The target is a winged helix-turn-helix domain-containing protein from the Terrabacteria group.

Target sequence: MLTTYEDFIARVEALGFMTLSPLLPRLPSLGGETAESQWHTGLETDPWRWKDRVAEEKRLAYGCILGKHKGFVARRLYPVFYAAYHPTLSMPERWARGTVSQRSWQLWQLFEERGTLNISQVRQTLGVSGKQGASAVDTAIRQLQQEYYITVDGNDRKVNAKGEFYGWPVNRYCRVVDWAPAGWLESAKDWSAEEARKSILDHGVAIADGVDRRDLAKKLGLR

Starting minibinder: MTLKDEAKSDDPEEVYFALVDAAESGLYDSVADAISTKKFMLVAAEFDGDEDDDDLVLRAVQR

Predicted structure:
Amino acid sequence: MLTTYEDFIARVEALGFMTLSPLLPRLPSLGGETAESQWHTGLETDPWRWKDRVAEEKRLAYGCILGKHKGFVARRLYPVFYAAYHPTLSMPERWARGTVSQRSWQLWQLFEERGTLNISQVRQTLGVSGKQGASAVDTAIRQLQQEYYITVDGNDRKVNAKGEFYGWPVNRYCRVVDWAPAGWLESAKDWSAEEARKSILDHGVAIADGVDRRDLAKKLGLR
Amino acid sequence: MTLKDEAKSDDPEEVYFALVDAAESGLYDSVADAISTKKFMLVAAEFDGDEDDDDLVLRAVQR
């Protein structure tokens, strides 16, 4: 069981990637490697706190970056994950071909212009208010993470008109090319998307002894 | 199948939407109490930060 932030980092570095939730038997996950009693304690042993720190500290990539699922990617696999998930056609070409949603196109443009925004600032800029769970903006922010255009950069405390912190911290995102530490993306250009996807699946089978390769491909969106 | 049954799914997205439906039906606390704290927090973490304060994640972490 992982009990410290540094043990968690070392574990993900050793594995190359780790899911947040236990998505498959044998597949390592933060949930699977932490005890029930650690969660929702607010203590240094609480994995909730660990996930909120890793990207800002540039220790691990974090976000909706394992297909549609949240998880963590270490430096050594980050260029392979980028090559596997990042579309080879540019976003303007995808928009012109009608293969990307209007909200994803708008958000991509916004991040190209601003570089860094938290979810509250995104919604404010686009004139979107308070919809729960089903917002096309929320879907698009996750899709841009999934396709490695943007990534979690940290968290922000929101401030009301009186200058007081309010609500729950929100994720701050920036472009992957601005977030990634030097050298992390250098080798991405050496991979075709097909080669990268196969490499991730071979790696996942190796670290999750006995996992079904087809199930893994499905869960990671790498079929 | 009941919302409590759906909330026991191994798929975080299915659990998430069961909790959304429960909130819309006035059943949130009942459905949330049917799953372990760790499972609840993992589902909350899966969607954390990508949504507004008034969403399911905020209600989860404030319990």

All structures here are computed, and every outcome is an assessment of a predicted interface, not a measurement.

The first design swaps D54N and D55Q in the binder's fifth helix, replacing acids that have no steady target contact with neutral amides. Predicted binding is greatly reduced. The binder no longer settles into a reliable pose, a result the original contacts do not explain.

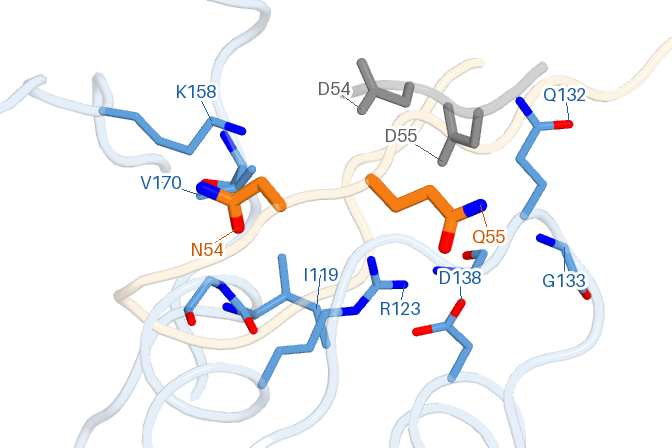
Binder swaps D54N and D55Q on the parent's pose near target R123, K131 and K158, with old side chains gray, new ones orange and target residues blue. Throughout, dashed lines are the polar contacts of just the one model drawn; the description keeps to bonds found in a majority of the models.

The next design pairs D55Q with L58I in the same helix, where L58 rests against target W168. It ranks far lower, with no dependable placement. Isoleucine branches close to the backbone and may suit this helix less well, though D55Q, shared with the previous design, could also be responsible.

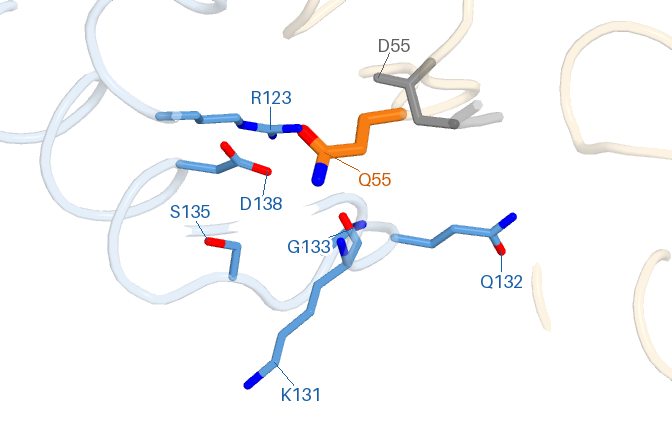
D55Q on the parent's pose, near target R123, K131 and D138.

L58I now accompanies E51P, at a binder residue early in the fifth helix that only grazes target R123. The modelled interaction gets much weaker, and the pose is uncertain. Proline removes a charge and constrains the backbone, but its effect cannot be separated from that of L58I.

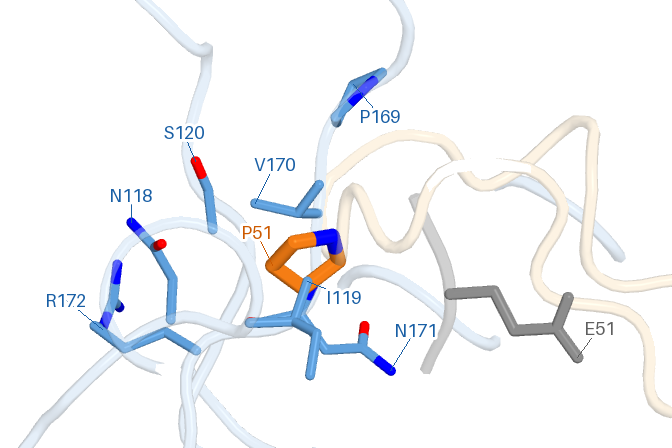
E51P on the parent's pose, near target I119, P169 and N171.

M41Q changes a fourth-helix residue nestled against target W39, H40 and W48, while D50E lengthens a loop residue that brushes target I119, R123 and D138. Predicted binding is sharply reduced. No trustworthy pose emerges, plausibly because a polar amide fits the aromatic cluster less well than methionine, although D50E may contribute.

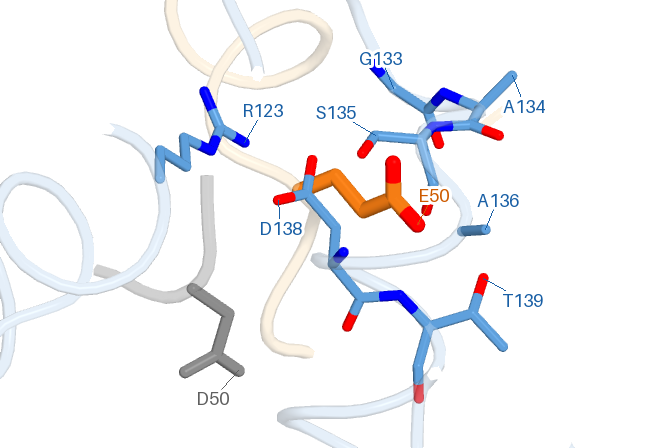
D50E on the parent's pose, near target R123, D138 and T139.

In the binder's second helix, E13K reverses a charge that pairs with target K68, and Y16H alters a residue with no lasting contact. This design ranks lower. Neither new residue engages the target steadily, and the lost salt bridge is a likely cost, though the swaps are not tested separately.

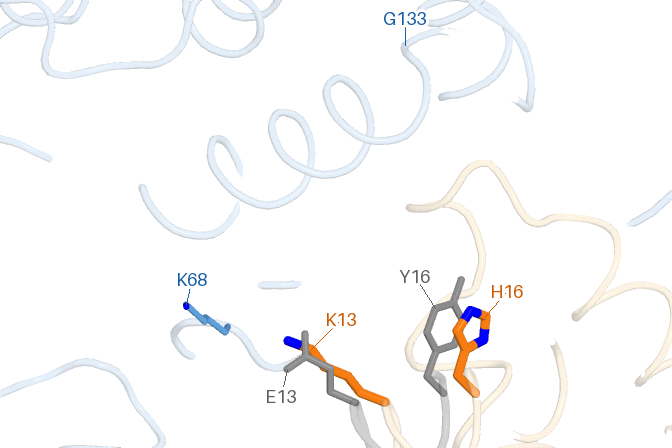
E13K and Y16H, with target K68 and G133.

D53I and D54N remove neighboring negative charges from the fifth helix, where neither aspartate holds a steady contact. Predicted binding is improved, and this becomes the parent sequence. The new residues also lack steady contacts, but the pose shifts: binder E51 and D55 now meet target W168, and L58 lies against target H40. The benefit may be indirect, through less repulsion within an acidic stretch of the binder. D54N, also present in the first design, is evidently tolerated in this pairing.

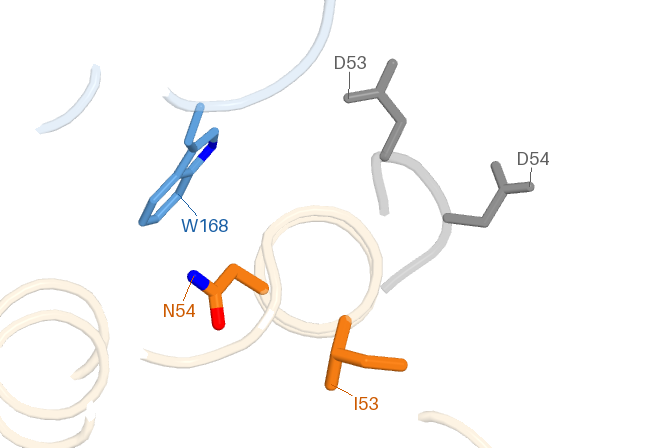
D53I and D54N near target W168, with the old binder laid onto the new pose.

The new parent receives K39P, at a fourth-helix residue without a stable contact, and D55Q, at the aspartate now hydrogen-bonded to target W168. The modelled interaction gets far weaker, and the binder has no convincing placement. Proline probably disturbs the helix that carries much of the interface, and D55Q again accompanies a lost pose.

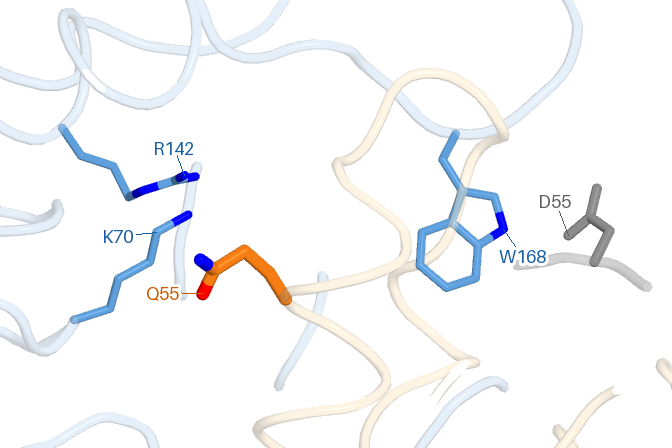
D55Q on the parent's pose, with target K70, R142 and W168.

D10W enlarges a binder loop residue that skims target K219, and L42H replaces a fourth-helix leucine seated against target L20, G31 and W39. The design ranks much lower. Its pose is unresolved, perhaps because polar histidine suits that nonpolar patch poorly, though the added tryptophan cannot be excluded.

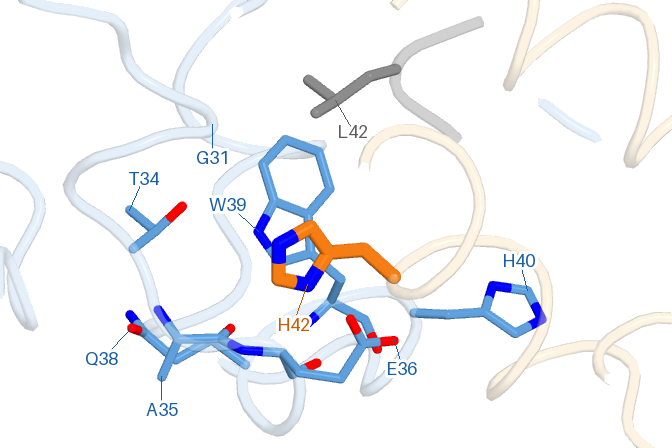
L42H on the parent's pose, near target G31, T34 and W39.

Next come S36T, at a binder loop serine hydrogen-bonded to target E36, and L58I, at the leucine against target H40. Predicted binding is reduced. T36 keeps the hydrogen bond and adds packing, but the pose shifts, with I58 meeting target W168 and binder E51 losing its hold on that ring. Binder E13, A44 and A45 gain contacts with target K68, W48 and L20, respectively, which apparently do not compensate.

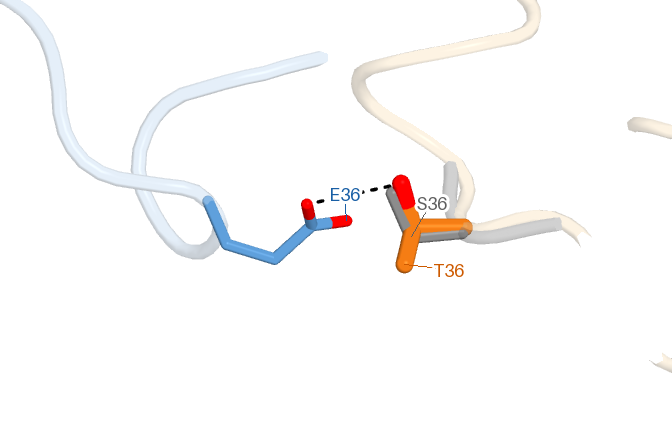
S36T beside target E36.

A45H and F47M both alter the fourth helix. Binder A45 fits against target W48 and K51, with its backbone hydrogen-bonded to target K70, while F47 lightly touches target R142. The modelled interaction gets substantially weaker. H45 reaches target W39, W48 and W168 and hydrogen-bonds to H40, while M47 only skims target K70 and R142. The binder shifts, and despite gains elsewhere, its T37 loses target E36 and H40 and its E46 loses target L20. Histidine is probably too bulky for the alanine's place.

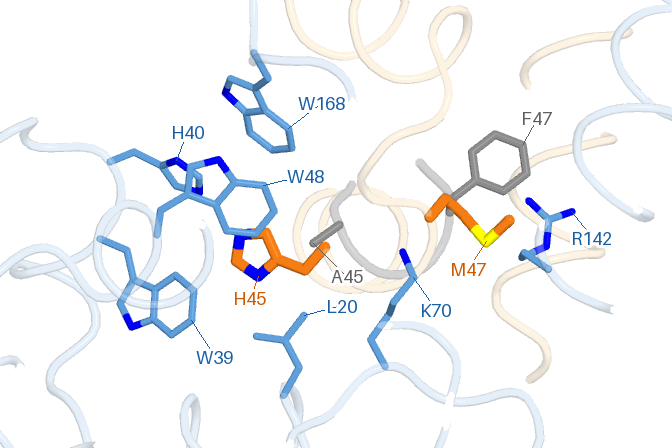
A45H and F47M, with target W39, H40, W48, K70, R142 and W168.

K38R replaces a fourth-helix lysine that hydrogen-bonds to the backbone of target G31 and T34 and lies along target E36 and W39. It comes with Q62H, at a fifth-helix residue just touching target H40. This design ranks lower. R38 gains a salt bridge with target E36 but loses the bond to G31, while H62 remains marginal. Lysine's compact tip may fit these backbone carbonyls better than arginine's broad one.

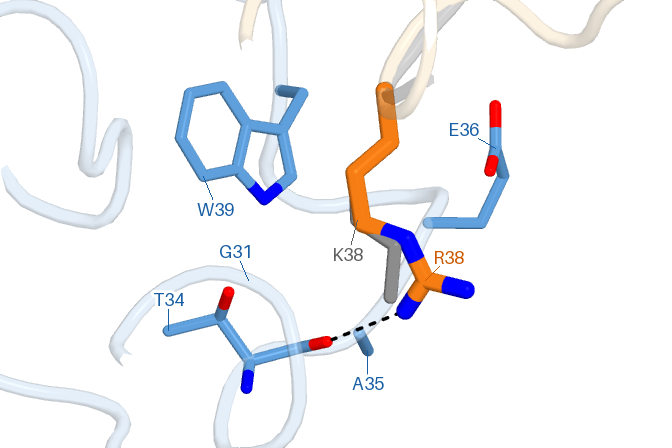
K38R, with target G31, T34, E36 and W39.

F47Y adds a hydroxyl to the binder ring that grazes target R142, and R63Q neutralizes the binder's terminal residue, which has no steady contact. The modelled interaction gets stronger, and both swaps enter the parent sequence. Y47 hydrogen-bonds to target R142 through its backbone, not its new hydroxyl, and binder D55 now packs against target W168. Q63 forms no lasting contact. Better seating may explain the gain, but neither swap can be credited alone.

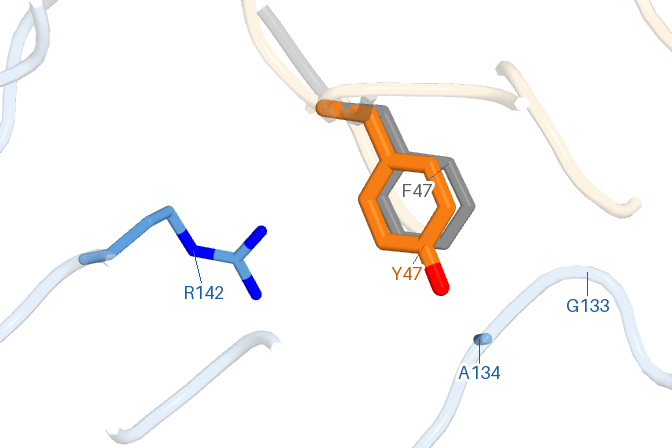
F47Y, with target G133, A134 and R142.

D29E lengthens a third-helix acid that has no steady contact, and L58I again replaces the leucine against target H40. Predicted binding is greatly reduced. Neither new residue holds the target, and the pose shifts, bringing binder M41 onto target W168 and A44 onto target W48. The lost H40 contact may be part of the cost.

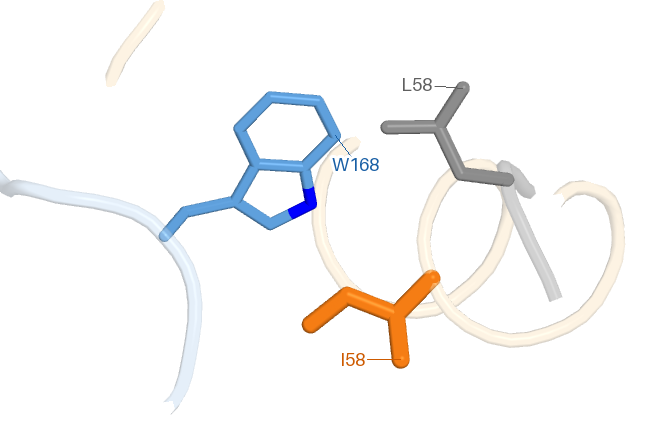
L58I near target W168, with the old binder laid onto the new pose.

Another design combines L58I with Q62L, changing the fifth-helix residues that respectively press on and brush target H40. It ranks lower. I58 keeps the H40 contact, L62 has no steady partner, and binder D55 loses its packing on target W168. Since that H40 contact survives here, isoleucine's shape may matter more broadly, by altering how the helix sits.

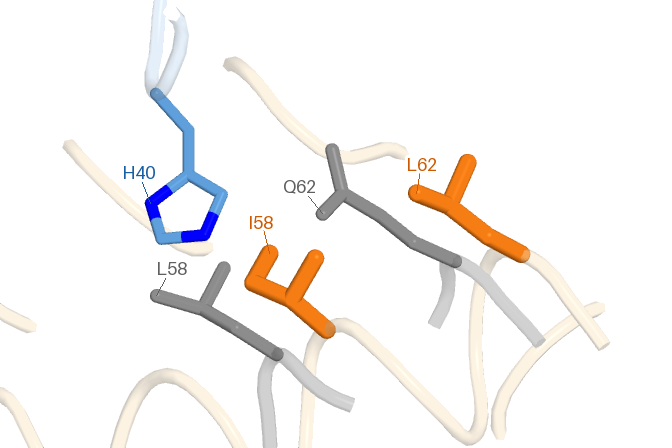
L58I and Q62L, with target H40.

L42S shrinks the binder leucine against target L20, G31 and W39, while D50Y replaces a loop aspartate that now forms a salt bridge with target R123. The modelled interaction gets much weaker, leaving no credible pose. Losing nonpolar packing, the charge pair, or both could account for this.

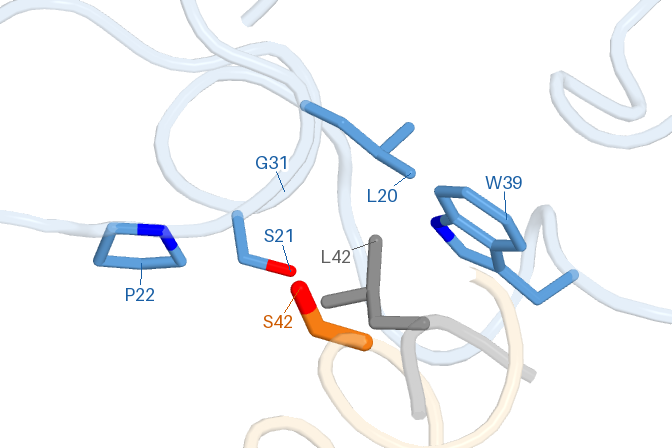
L42S on the parent's pose, near target L20, G31 and W39.

S36T is then paired with D55Q, changing the binder serine bonded to target E36 and the aspartate resting on target W168. The design ranks far lower and has no reliable pose. S36T retained a pose in its earlier pairing, whereas D55Q never does, so suspicion falls on the glutamine, although it is never tested alone.

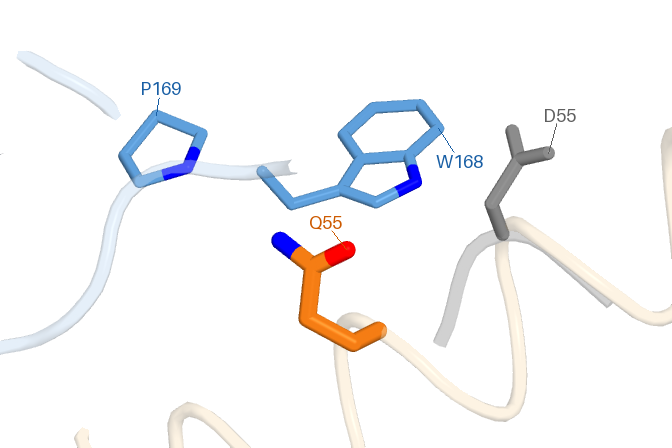
D55Q on the parent's pose, with target W168 and P169.

The best design carries D53I, D54N, F47Y and R63Q. It ranks far higher than the start, and its interface is predicted with confidence.

Final sequence: MTLKDEAKSDDPEEVYFALVDAAESGLYDSVADAISTKKFMLVAAEYDGDEDINDLVLRAVQQ

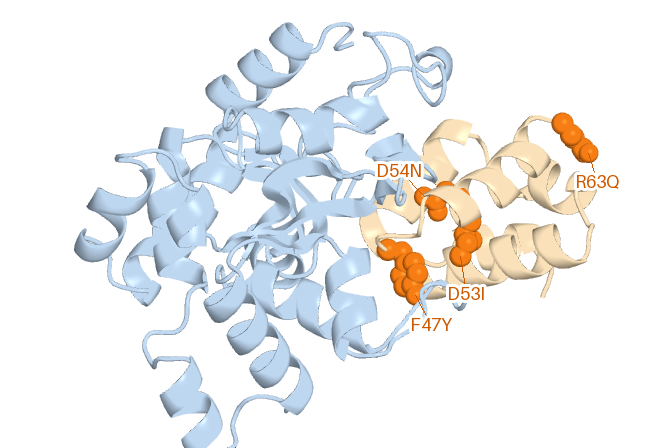
The final complex, with the target pale blue, the binder pale orange and the changed side chains as orange spheres.

The predictions favor a binder whose fourth helix lays nonpolar side chains against the target's aromatic surface: M41 on target W39, H40 and W48, L42 on target L20, G31 and W39, and a small A45 against target W48 and K51. Polar contacts flank this core. Binder S36 and T37 bond to target E36, lysine at 38 reaches the target backbone at G31 and T34, and E46 engages target S21 and K70. Tyrosine is favored at binder position 47, where the backbone bonds to target R142.

Beyond that helix, the model places acids against the target's basic residues: binder D48 with K70 and R142, D50 with R123, and E51 with R49. Binder E51, D52 and D55 also lie against target W168, and L58 against target H40. Neutral residues are favored at binder positions 53 and 54, which make no steady contact.

Because every swap comes with a partner, the cautions are inferences. The predictions most consistently disfavor D55Q and L58I. They also argue against polar replacements at binder positions 41 and 42, bulk at 45, arginine at 38, and proline in either interface helix.